# Editing a minibinder against 6-carboxy-5,6,7,8-tetrahydropterin synthase

Our starting design was a 68-residue minibinder that rested two helices against strands and neighbouring loops of its target, 6-carboxy-5,6,7,8-tetrahydropterin synthase. Every structure and binding effect here was computed, and none was measured.

The target: MYQLAICRDFIAQHYLVGGDWGAENQRHSHHYRVEIQIEHDRLDSHGYLIDIVDLENALSAVIERFKDVTLNDLSEFDGLNPSLEHFARIIHEGLQSRLDFGEQKLIVKLWENERDWAGYRE

The starting binder: QSVYISDSELNHILLEAVEKGQSKEAAWDRVYNLFGGMPYYERYGTREVTKEEFYELYDYYRYLYDNR

From the binder's first helix, S8, E9, H12 and I13 met the target's strands around D9, I11 and H31, while E16 and K20 lay near target K67. From the second helix, R30 paired with target D68, and L34 and F35 lay against target I11.

Each round edited the best design so far, which we will call the template.

## Round 1: E9L and R30Y

Carrying E9L and R30Y, the binder was predicted to be greatly impaired relative to the template. Binder E9 had packed against target I11 and H31, and R30 had formed a salt bridge with D68. Tyrosine cannot supply that charge, but the variant had no reliable pose, and neither edit could be singled out.

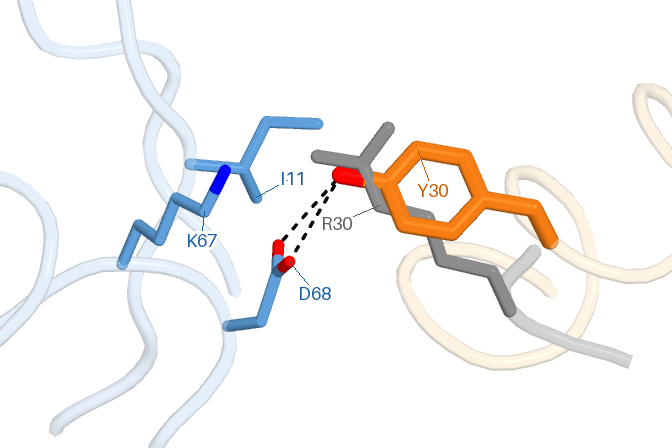
R30Y beside target I11, K67 and D68, with the old side chain gray, the new one orange and target residues blue. Dashes in these pictures mark polar contacts in a single prediction; the text counts only contacts that most of the models share.

## Round 2: E16I

On this prediction, E16I would make binding much weaker. The glutamate had formed a salt bridge with target K67, and with isoleucine the binder could not be placed confidently. This template may have needed an acid there, since its own K20 and R30 brought positive charge close to that lysine.

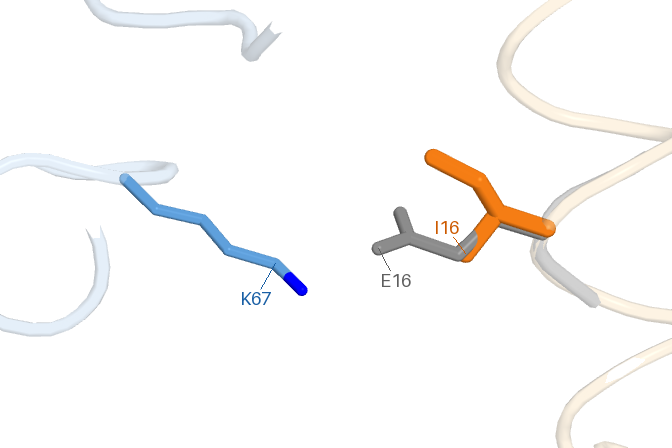
E16I near target K67, with the variant laid onto the template's pose.

## Round 3: V18A and M38Q

The modelled interaction between the target and the V18A, M38Q variant was essentially unaffected. Neither valine nor alanine at position 18, in the first helix, held a contact. Loop residue M38 had only grazed target R27 and H28, and glutamine made no lasting contact, so there was apparently little to lose.

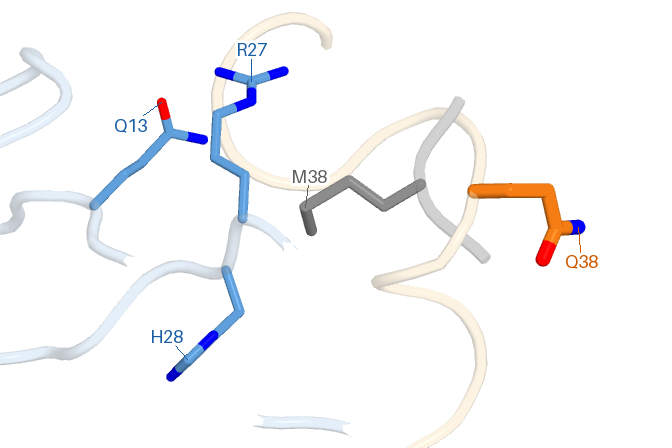
M38Q near target Q13, R27 and H28.

## Round 4: F35L

Set against the template, F35L was far inferior in predicted binding. The binder's phenylalanine had packed against target I11 and S29, and leucine left no dependable pose. Both are hydrophobic, so the ring's size and flat shape probably mattered.

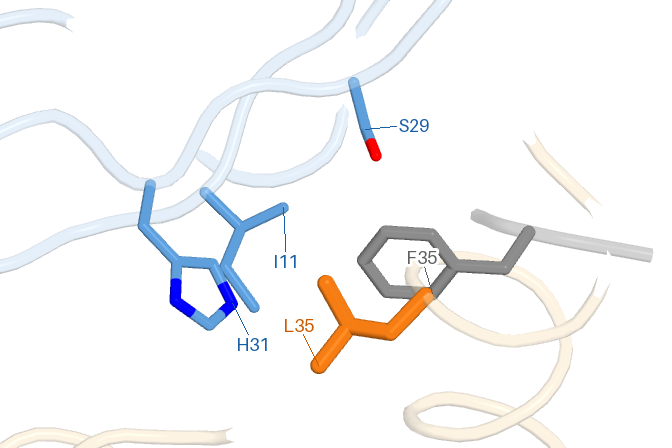
F35L beside target I11, S29 and H31.

## Round 5: R30E

Per the model, R30E probably lowered affinity a great deal. No trustworthy pose emerged. Glutamate might have suited nearby target K67, but it replaced the salt bridge to D68 with a likely repulsion. Like round 1, this suggested that D68 favored a positive partner.

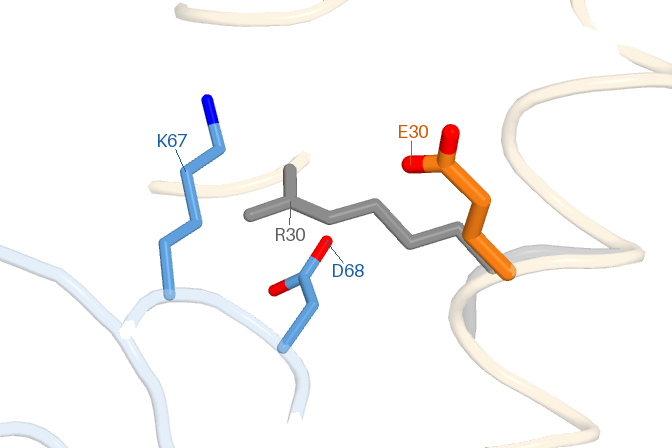
R30E near target K67 and D68, overlaid on the template's pose.

## Round 6: K20R and F35V

The K20R and F35V edits severely compromised predicted affinity, leaving the pose uncertain. Arginine preserved the positive charge that had sat near target K67, while valine removed the ring that had covered I11 and S29. Round 4 made F35V the likelier cause, though this pair could not prove it.

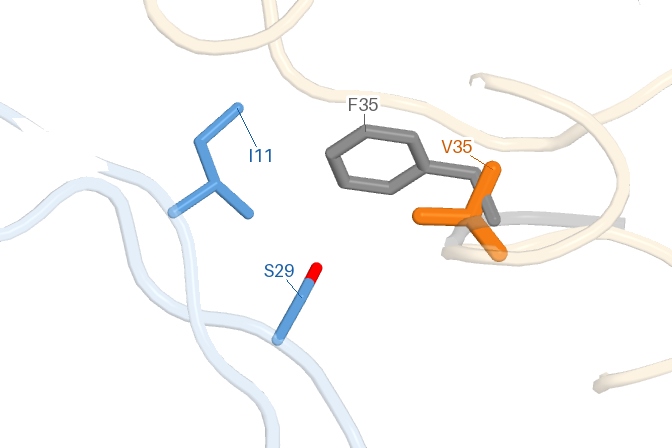
F35V beside target I11 and S29.

## Round 7: E9D and P39F

With E9D and P39F, the binder's computed binding was badly impaired, and it found no convincing placement. Aspartate kept the charge but shortened the side chain that had lain against target I11 and H31. P39 had no stable contact, although replacing a proline can reshape a loop. Either edit could have been responsible.

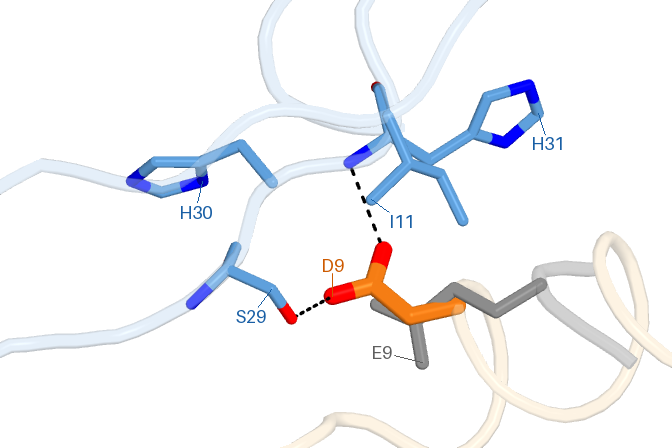
E9D beside target I11, S29, H30 and H31.

## Round 8: S8I and F35Y

Together, S8I and F35Y were expected to make binding much weaker. Isoleucine removed the hydroxyl of a serine that had hydrogen-bonded to target H31. Tyrosine added one to the ring that had packed on I11 and S29, where it may not have fitted. With no reliable pose, both explanations stayed open.

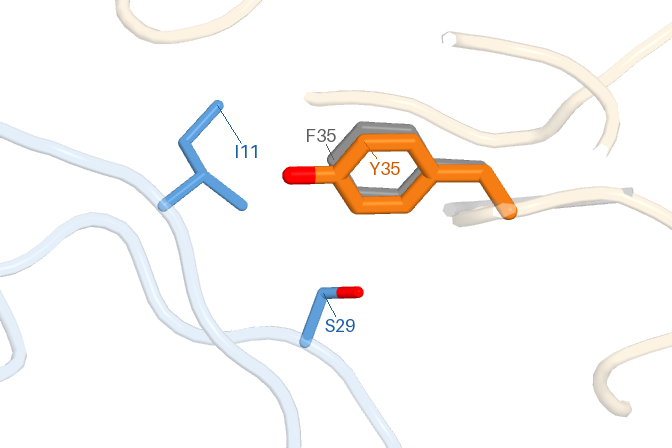
F35Y near target I11 and S29, superimposed on the template's pose.

## Round 9: H12T

The predicted interaction suffered with H12T. The binder's histidine had hydrogen-bonded to target D9 and packed against D9, I11 and H31. Threonine kept the hydrogen bond but lost the packing, which suggested that covering these strands mattered more than the polar contact.

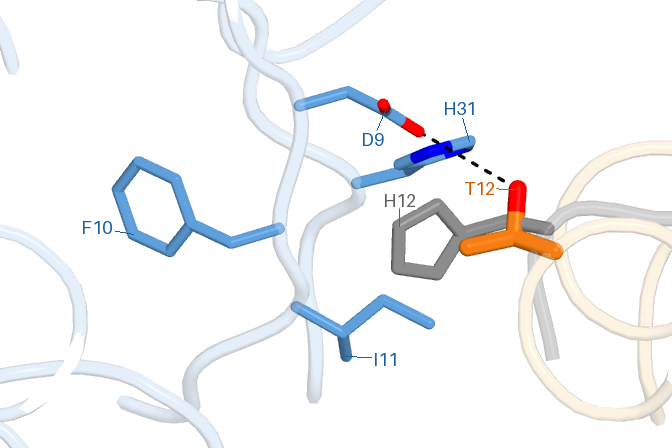
H12T beside target D9, F10, I11 and H31.

## Round 10: E9R and F35L

Compared with the template, the E9R, F35L variant was computed to bind far worse, with no credible pose. Arginine reversed the charge of a residue that had lain on target I11 and H31. But F35L had been very damaging alone, so we learned little about position 9.

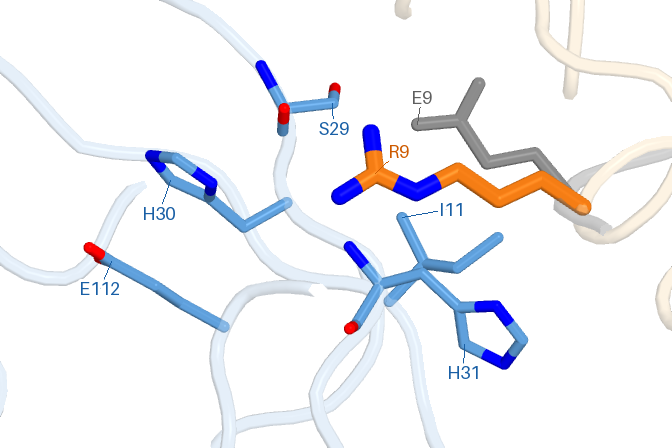
E9R overlaid on the template's pose, with target I11, S29, H30, H31 and E112.

## Round 11: S2E and M38N

According to the model, S2E with M38N probably left affinity about the same. Position 2, in a binder strand, had no persistent contact either way. Asparagine replaced methionine's light touch on target R27 and H28 with a hydrogen bond to the R27 backbone, while binder E9 lost its packing on I11. These changes may have cancelled, and the starting design remained the template.

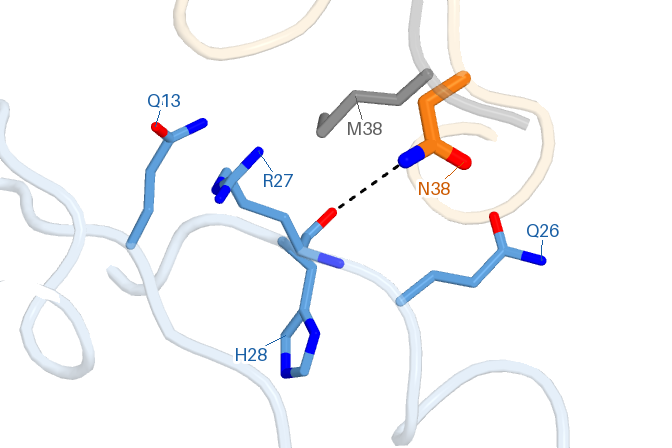
M38N near target Q13, Q26, R27 and H28.

## Round 12: L15R and L34M

The L15R and L34M edits boosted predicted affinity, and this variant became the template. Position 15, in the first helix, made no regular contact before or after. At position 34, methionine kept leucine's packing on target D68 and backbone hydrogen bond to Q13. It gave up packing on I11 and Q13, and its other backbone bond moved from S29 to R27.

Elsewhere, binder E9 gained a hydrogen bond to S29, while R30 stopped packing on D68 and F35 on I11. This mixed picture did not show which edit helped.

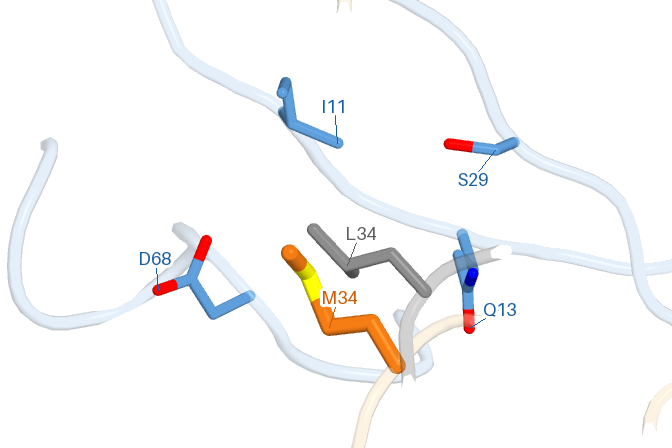
L34M beside target I11, Q13, S29 and D68.

## Round 13: V31A and M38N

Bearing V31A and M38N, the binder was heavily impaired in modelled binding and had no secure pose. Its V31, in the second helix, had made no sustained target contact but may have supported the fold. M38 had been packing against target R27 in this template, so asparagine may have cost more than in round 11. The two effects could not be separated.

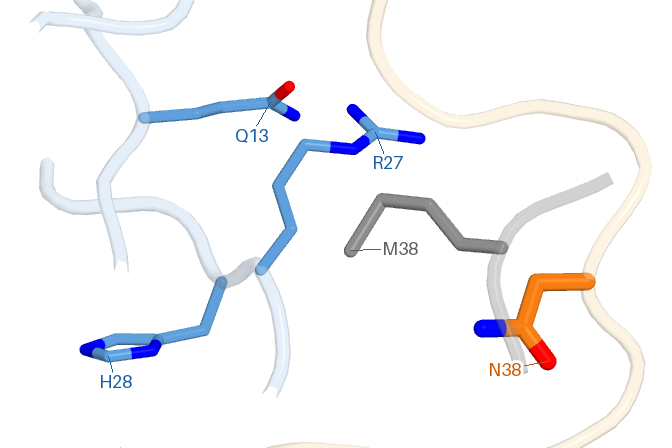
M38N near target Q13, R27 and H28, laid onto the template's pose.

## Round 14: H12F

H12F was predicted to make binding stronger, and it was carried forward. Phenylalanine gave up the hydrogen bond to target D9 but packed against D9, I11, H31 and now F10. Taken with H12T, this suggested that the site rewarded a broad ring.

Binder E9 also gained packing on S29 and a hydrogen bond to the H30 backbone, and binder Y41 bonded to the R27 backbone. Binder R30 no longer crowded K67, and the E16 salt bridge disappeared, so that pairing was apparently dispensable here.

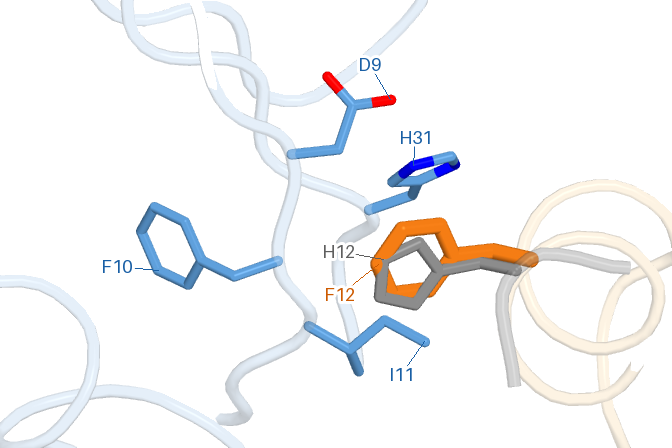
H12F against target D9, F10, I11 and H31.

## Round 15: M34L and R43K

The computed interaction benefited from M34L and R43K, and both entered the template. The restored leucine packed on target Q13 and D68, where methionine had by then been packing on I11 and D68. The backbone bonds to Q13 and R27 persisted. In the binder's loop, lysine kept arginine's salt bridge with target E24. Such similar contacts did not explain the gain or assign it to either edit.

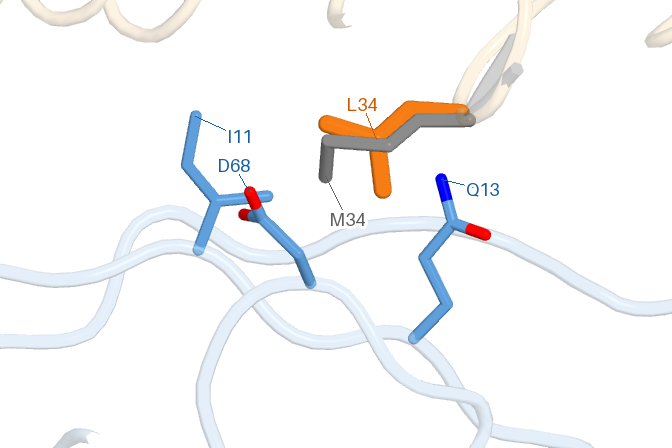
M34L beside target I11, Q13 and D68.

## Round 16: M38V

Measured against the template in the model, M38V was far inferior in binding. Methionine had packed on target R27 and H28, whereas the shorter, branched valine only brushed R27. Binder E9 also lost its contacts with S29, H30 and H31. Position 38 had tolerated polar replacements in the starting design, so its reach may have become important only as the interface changed.

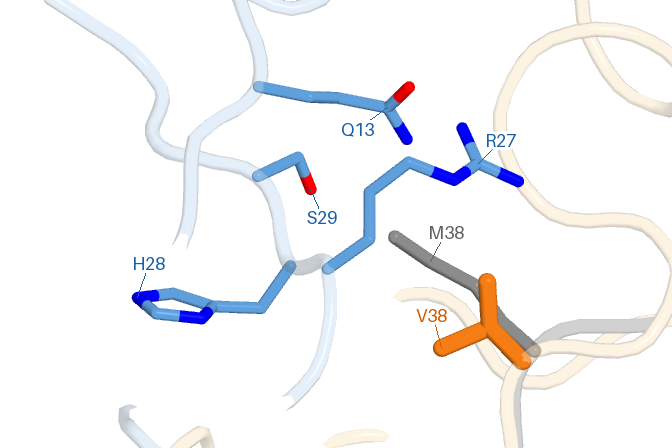
M38V near target Q13, R27, H28 and S29.

## What the target wants from a binder

The best design came from round 15 and differed from the start by H12F, L15R and R43K. It had a confidently modelled interface and far better predicted binding.

Its sequence: QSVYISDSELNFILREAVEKGQSKEAAWDRVYNLFGGMPYYEKYGTREVTKEEFYELYDYYRYLYDNR

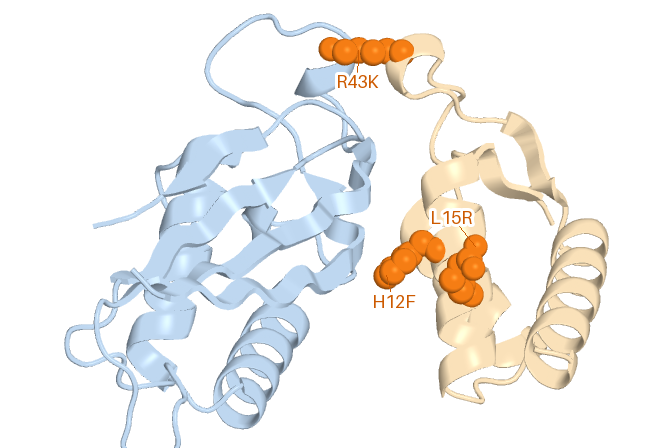
The final complex, with the target pale blue, the binder pale orange and side chains that differ from the start as orange spheres.

The predictions favored phenylalanine at binder position 12, covering target D9, F10, I11 and H31, and at 35, against S29. They favored arginine at 30 for D68 and a long methionine at 38 for R27 and H28.

Other features of the modelled interface were never tested in isolation. Binder S8 and E9 hydrogen-bonded along the target's S29 to H31 strand, I13 packed on I11, and L34 lay against Q13 and D68. In the binder's loop, Y41 and Y44 packed around H28, and K43 supplied a positive charge for E24.

The predictions argued against shrinking positions 12, 35 or 38 to threonine, leucine or valine respectively, and against an acid at 30. They also disfavored isoleucine at 16, at least while E16 paired with target K67.